# Reviewing a minibinder against a cellobiose-specific IIB component

A phenylalanine projecting from a helix, close to a loop bearing isoleucines, marked the binding site on the PTS system cellobiose-specific IIB component from Bacillales. Nothing here was measured: all structures and effects were predicted.

Target sequence: MKEIVLVCTIGISTAFTVKDMMKSVKKQNLDINIRALALDNLYEVVESEPVDLVLLTPPVASRFKEIKTNIADDIPVAVVSGEHYVNYDGETILEEAQKHLK

Starting binder, 94 residues: SKKRFKEIREKIEEKVEKMEVPEKSDEEAEEILRSSKSKIDYVLKQMPEEERKFIQEFLKENPDLVKKVAKKGEMYLFRMIDVLSGYYQLFKNN

Computed backbone of the complex, before any changes:
Amino acid sequence: MKEIVLVCTIGISTAFTVKDMMKSVKKQNLDINIRALALDNLYEVVESEPVDLVLLTPPVASRFKEIKTNIADDIPVAVVSGEHYVNYDGETILEEAQKHLK
Amino acid sequence: SKKRFKEIREKIEEKVEKMEVPEKSDEEAEEILRSSKSKIDYVLKQMPEEERKFIQEFLKENPDLVKKVAKKGEMYLFRMIDVLSGYYQLFKNN
């Protein structure tokens, strides 16, 4: 099971993106779990649980360098494309995310 | 620019009008806006100044859209802010 964490500021709005991505996960029968975390909770989670990819939503994208510096080097961090995010394109977001799971 | 704001507004409004969520009353929407203010300010404060100003200006210039979105619920109000952040980054990279 691959674990993808989608990072947001306060966790109110990311349910839409998680839901859209999980529809594609289930449709393709992928062994992937996706969950949302507020940025403040990210660091405890990556130290205590397996995480295969950290995805940053647009509101936290500017903190990419800070986040990358503060987690293990072997955990990939990627920013969700603004184009795919504004279009609710969970299928394409998932496709791009999978490229980082290797 | 005002032309980009018009394009963004039209896209957000189109998505909101297609949502199959019951609309809240005017009074409920105003309560959501009032109770969400501090959370909105916190979210915007976590962004670089230029992005925050872009979003704040959009919200200030489109109060009728903000109320329409709030009528769908607090979650959609915050989704609009996320979408505005996405448009800012799309335009910054182009």

Each trial mutated the reference, meaning the best binder so far, and was compared with it.

## Trial 1

S to R at position 85 replaced a serine that touched target P58 and P59 and hydrogen-bonded to the P58 backbone. Following this mutation, predicted binding was far weaker. No reliable pose emerged; arginine was probably too large to sit against the prolines.

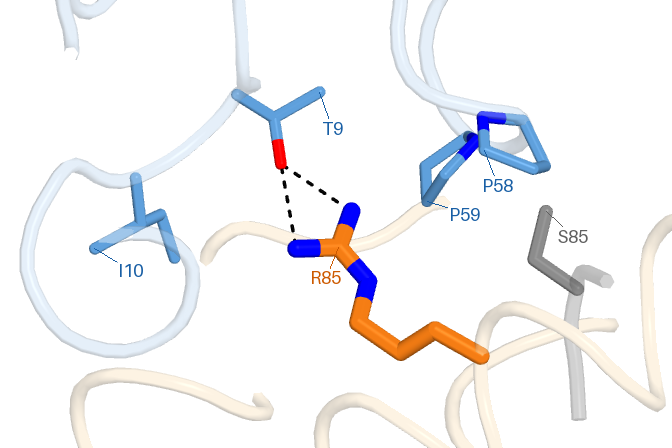
S to R at position 85 near target P58 and P59, with the old side chain gray, the new orange and target residues blue. Throughout, dashed lines are the polar contacts of just the one model drawn; the text goes by what most predictions agree on, which may be fewer bonds.

## Trial 2

Q to K at position 89 changed a residue resting on target P58. It made no appreciable difference to predicted binding. Lysine added a hydrogen bond to the P58 backbone and reached target A61, perhaps offset by binder R79 losing its bond to target Y88.

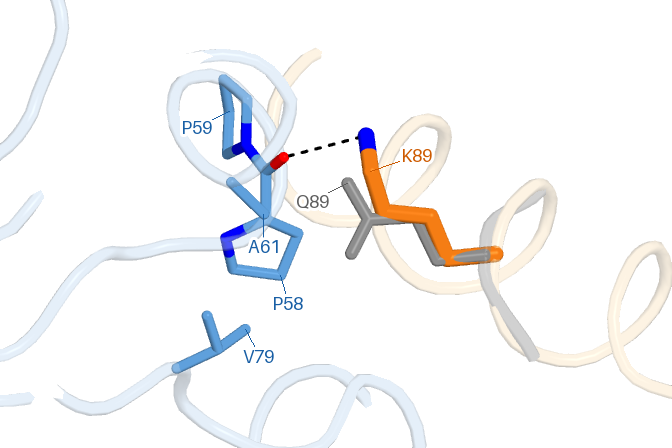
Q to K at position 89, with target P58 and A61.

## Trial 3

L to I at position 90 altered a residue that only grazed target E83. The variant was predicted to bind better and became the reference. Isoleucine, branching nearer the backbone, seemed to fit more closely, meeting target G82, E83 and V86. Binder K15 also gained a hydrogen bond to the V86 backbone.

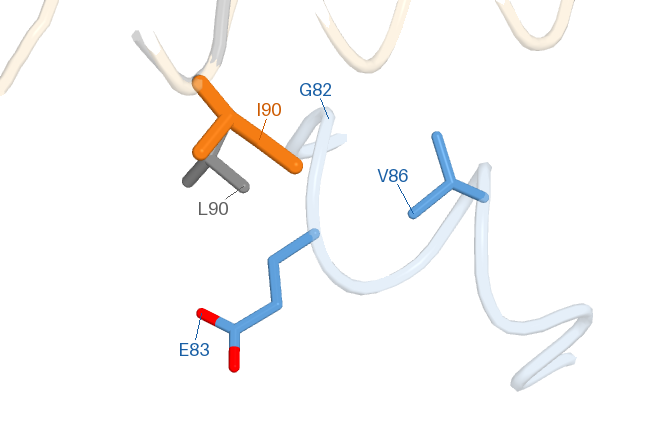
L to I at position 90, with target G82, E83 and V86.

## Trial 4

M to E at position 75 put a charge where methionine touched target I12 and F16. The model left affinity about where it was. Glutamate kept only the F16 contact, suggesting that methionine's contact with I12 mattered little.

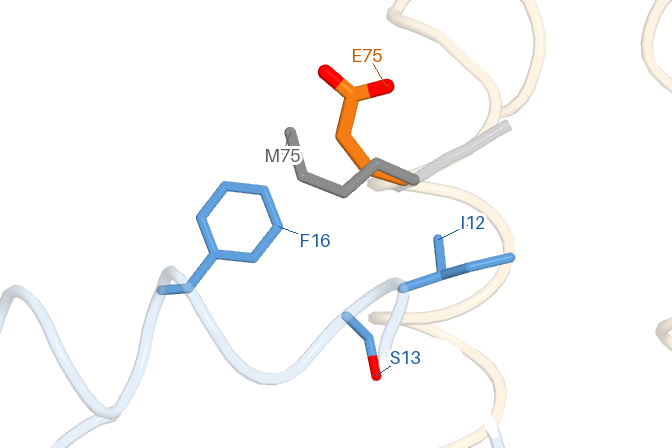
M to E at position 75, with target I12 and F16.

## Trial 5

Q to D at position 46, F to Y at 78 and I to E at 90 came together. On the target, the glutamine had touched T9 and hydrogen-bonded to R63, the phenylalanine had covered I10 and I12, and the isoleucine had met G82, E83 and V86. Predicted binding fell far below the reference. No dependable pose remained; added polarity at hydrophobic contacts may have contributed.

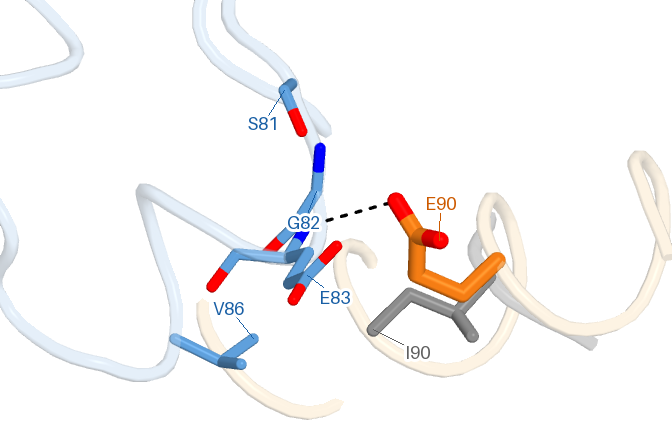
I to E at position 90, with target G82, E83 and V86.

## Trial 6

R to V at position 79 removed an arginine that lay against target F16, Y85 and Y88 and hydrogen-bonded to T17 and both tyrosines. Afterward, modelled binding was far weaker. Valine touched only target S13 and F16, apparently lacking the reach and polar tip needed for the tyrosines.

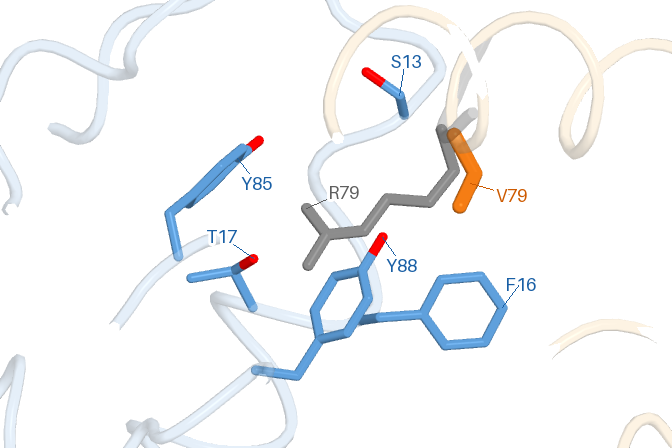
R to V at position 79, with target F16, Y85 and Y88.

## Trial 7

M to F at position 47, F to I at 78 and S to V at 85 changed contacts with target P59, the I10 and I12 pair, and both prolines, respectively. The predicted consequence was a large loss of binding. The pose was uncertain, and crowding at the prolines was one possible cause.

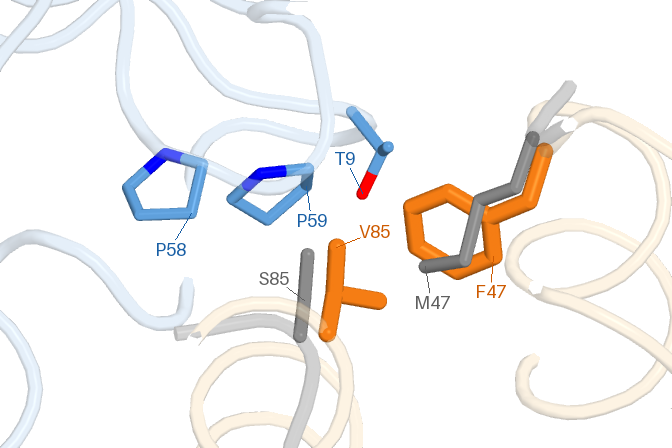
S to V at position 85 and M to F at 47, with target P58 and P59.

## Trial 8

D to I at position 82 replaced an aspartate that hydrogen-bonded to target S13 and Y85 and touched P59. The variant was predicted to bind far worse. It could not be placed reliably, plausibly because isoleucine offered those target residues no polar partner.

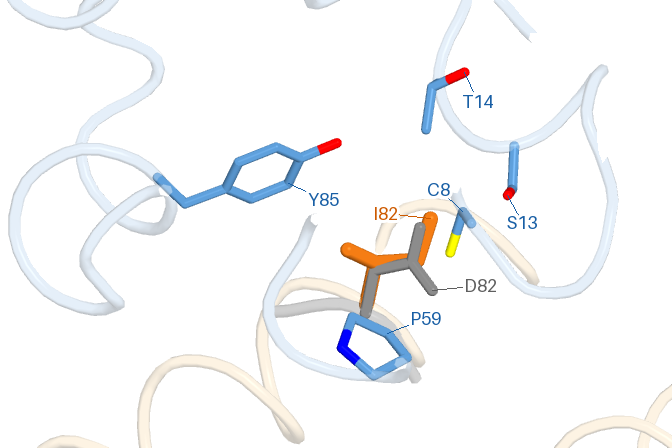
D to I at position 82, with target S13 and Y85.

## Trial 9

R to F at position 79, D to W at 82 and I to Y at 90 replaced the hydrogen-bond partners of target Y85 and a contact with target V86. The model put affinity far lower than before. No convincing complex formed; lost hydrogen bonds and extra bulk could both have contributed.

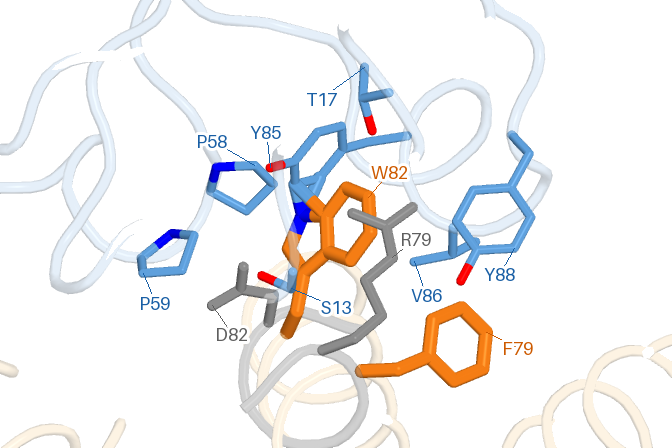
D to W at position 82 and R to F at 79, with target S13, Y85 and Y88.

## Trial 10

Y to W at position 76, F to T at 78 and D to L at 82 altered contacts with target F16, the loop isoleucines, and S13 and Y85, respectively. In prediction, the variant greatly underperformed the reference. Its pose was unresolved, and trial 8 suggested that losing the aspartate might have been enough.

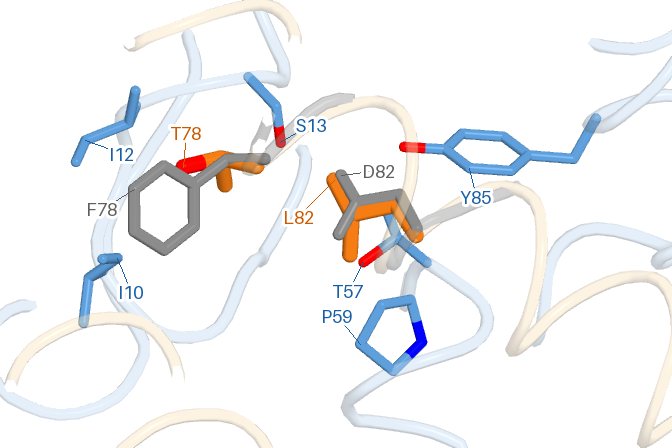
D to L at position 82 and F to T at 78, laid onto the earlier design's pose, with target I10, S13 and Y85.

## Trial 11

M to F at position 47, now alone, changed a loop residue resting on target P59. Following this mutation, expected binding was far weaker. No trustworthy pose was found; a rigid ring probably could not fit where flexible methionine had.

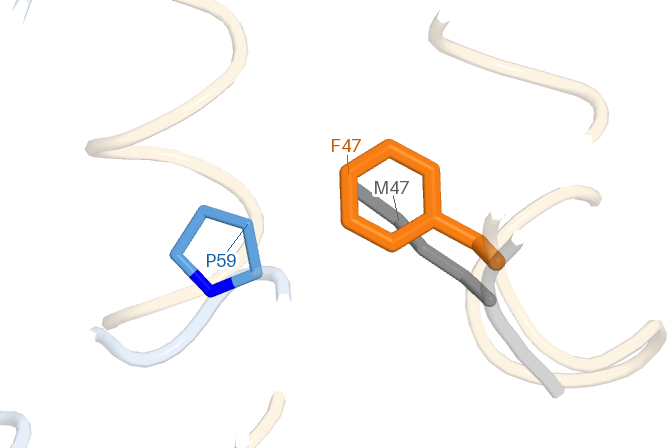
M to F at position 47, with target P59.

## Trial 12

E to W at position 51 enlarged a residue that just brushed target P58. Predicted binding showed little difference. Tryptophan met target S62 and binder Q89 hydrogen-bonded to the target V80 backbone, while binder S85 lost its bond to P58, possibly an even trade.

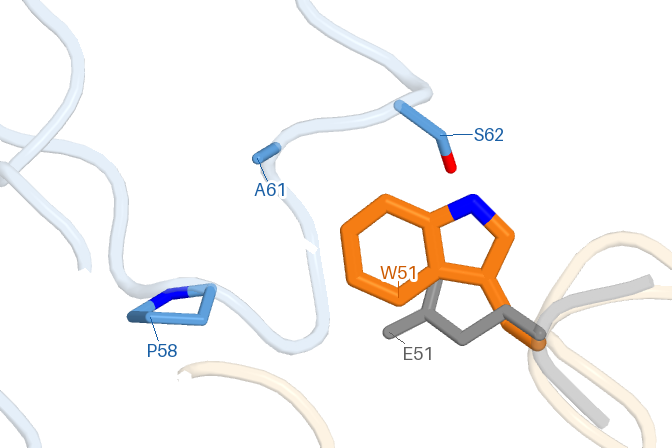
E to W at position 51, with target P58 and S62.

## Trial 13

Q to Y at position 89 replaced a glutamine that now only skimmed target P58 and nearby residues. The variant was predicted to bind about as well. Tyrosine leaned on P58; together with the lysine result, this suggested a tolerant edge position.

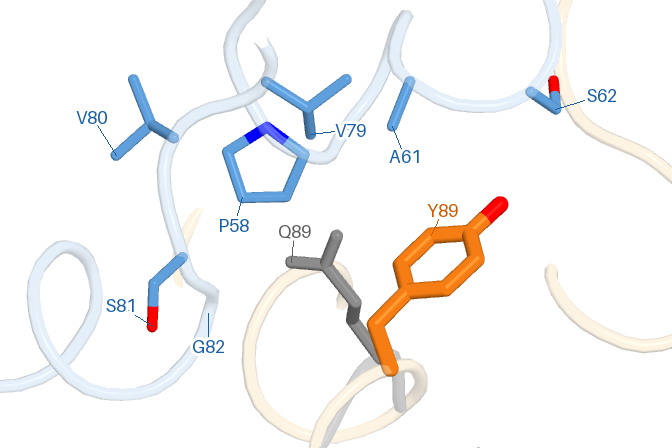
Q to Y at position 89, with target P58, A61 and V80.

## Trial 14

V to T at position 83 introduced a hydroxyl where valine touched target V86. The model suggested higher affinity, and this variant became the reference. The similarly shaped threonine kept that contact. Binder R79 reached target S13 but lost its hydrogen bond to Y88, and binder K15 lost its bond to V86. These shifts did not clearly explain the gain.

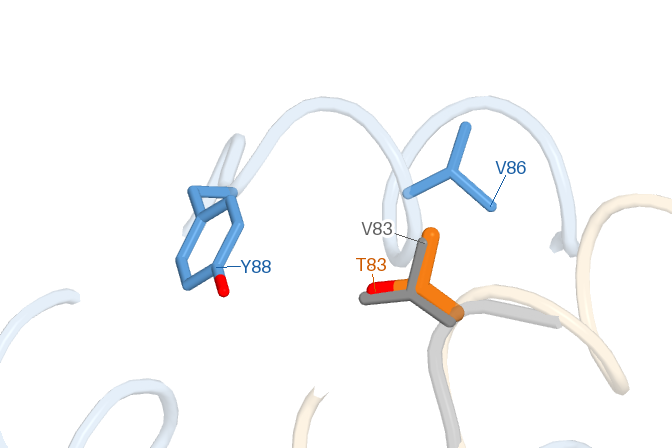
V to T at position 83, with target V86 and Y88.

## Trial 15

M to E at position 75 recurred on the new reference, where methionine still touched target I12 and F16. Predicted binding paralleled the reference. Glutamate again retained F16, perhaps through the nonpolar part of its side chain.

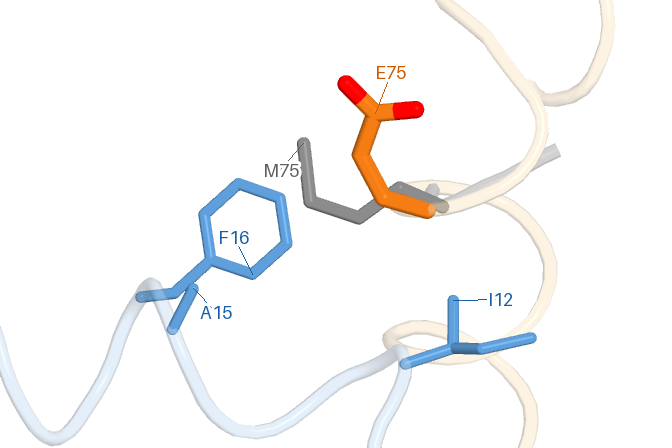
M to E at position 75, with target I12, A15 and F16.

## Trial 16

Y to E at position 42 accompanied Y to F at 76 and F to I at 78. Binder Y42 had touched target T9 and I10 and hydrogen-bonded to D40; the others had covered target F16, I10 and I12. With these mutations, predicted binding was weaker. Binder E42 kept only I10, F76 stayed on F16, and I78 exchanged I12 for target S13. Reduced aromatic cover of the loop was a plausible cause, though no mutation was isolated.

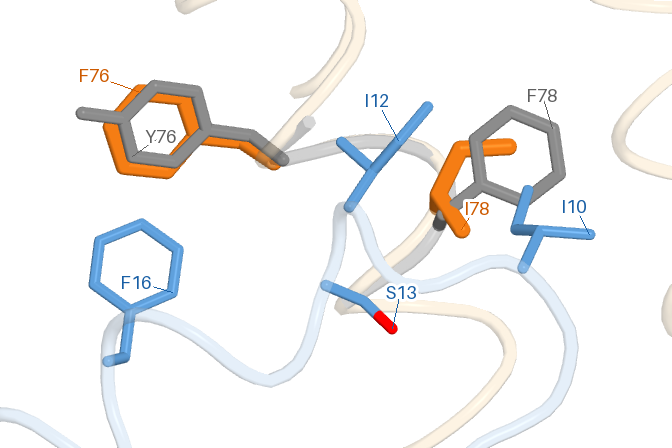
F to I at position 78 and Y to F at 76, with target I10, I12 and F16.

## Trial 17

K to R at position 15, M to E at 75 and Y to V at 76 changed residues touching target Y88, I12 and F16. The predicted result was a gain in binding, and all three entered the reference. Those contacts persisted, and arginine hydrogen-bonded to the target N87 backbone. Binder M19, E74 and F78 gained contacts with target Y88, I12 and S13, respectively, while binder R79 left S13. The new bond may have helped, but the credit belonged to the combination.

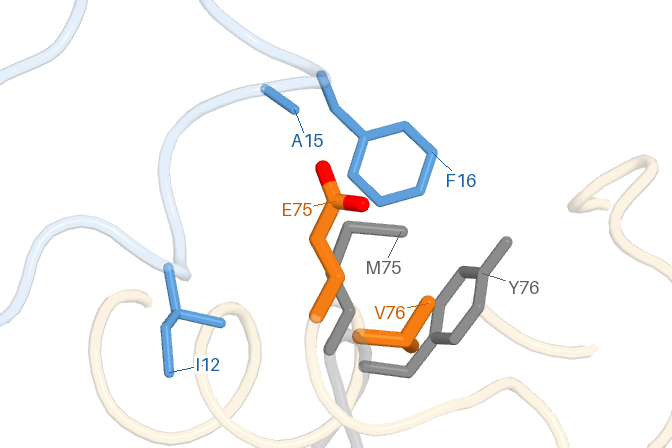
M to E at position 75 and Y to V at 76, with target I12 and F16.

## Trial 18

G to T at position 86 added a side chain where glycine scarcely reached target P58, G82 and V86. The variant was predicted to bind worse. Threonine engaged those residues and binder R79 bonded to target T17, but binder M47, P48 and E74 lost their contacts. The added bulk may have wedged the surfaces apart.

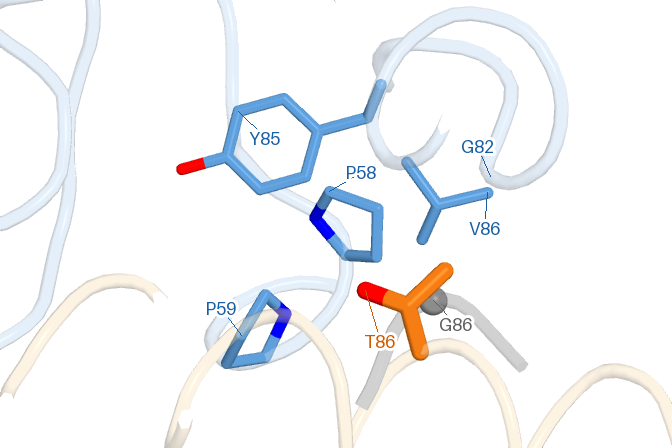
G to T at position 86, with target P58, G82 and V86.

## Trial 19

I to F at position 90 put a ring where isoleucine met target G82, E83 and V86. Computed binding trailed far behind the reference. Phenylalanine kept only E83, suggesting that shape mattered more here than hydrophobicity alone.

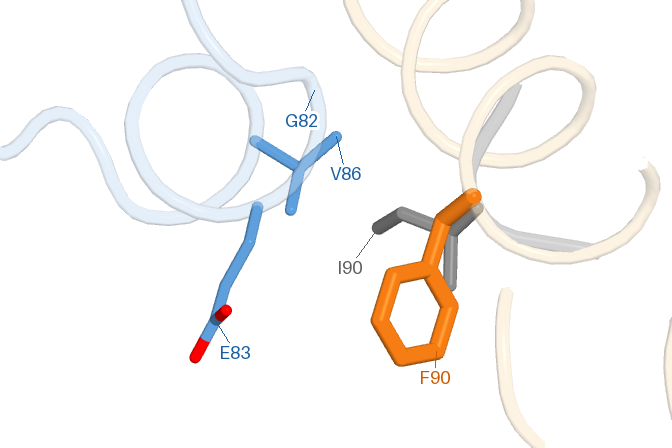
I to F at position 90, with target G82, E83 and V86.

## The final design and what the target favored

The best design came from trial 17 and was predicted to bind far better than the start, with a confidently modelled interface. It carried K to R at position 15, M to E at 75, Y to V at 76, V to T at 83 and L to I at 90.

Final sequence: SKKRFKEIREKIEERVEKMEVPEKSDEEAEEILRSSKSKIDYVLKQMPEEERKFIQEFLKENPDLVKKVAKKGEEVLFRMIDTLSGYYQIFKNN

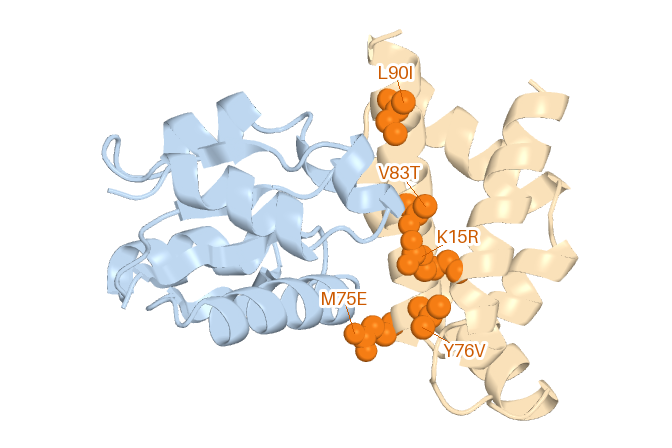
The final complex, with the target pale blue, the binder pale orange and side chains differing from the start as orange spheres.

The predictions favored a polar center on the binder's fifth helix: a long, hydrogen-bonding R79 against target Y85 and Y88, and a short, acidic D82 bridging target S13 and Y85. Near the target prolines, they favored flexible M47 and small S85 and G86 on the binder. Against target V86, they preferred the branched T83 and I90. Support for binder Y42 and F78 as aromatic cover for the isoleucine loop, and for R15 beside target Y88, came only from combined mutations.

Binder positions 51, 75 and 89 tolerated the changes tried. The predictions argued against hydrophobic replacements at 79 or 82, rings at 47 or 90, and added bulk at 85 or 86.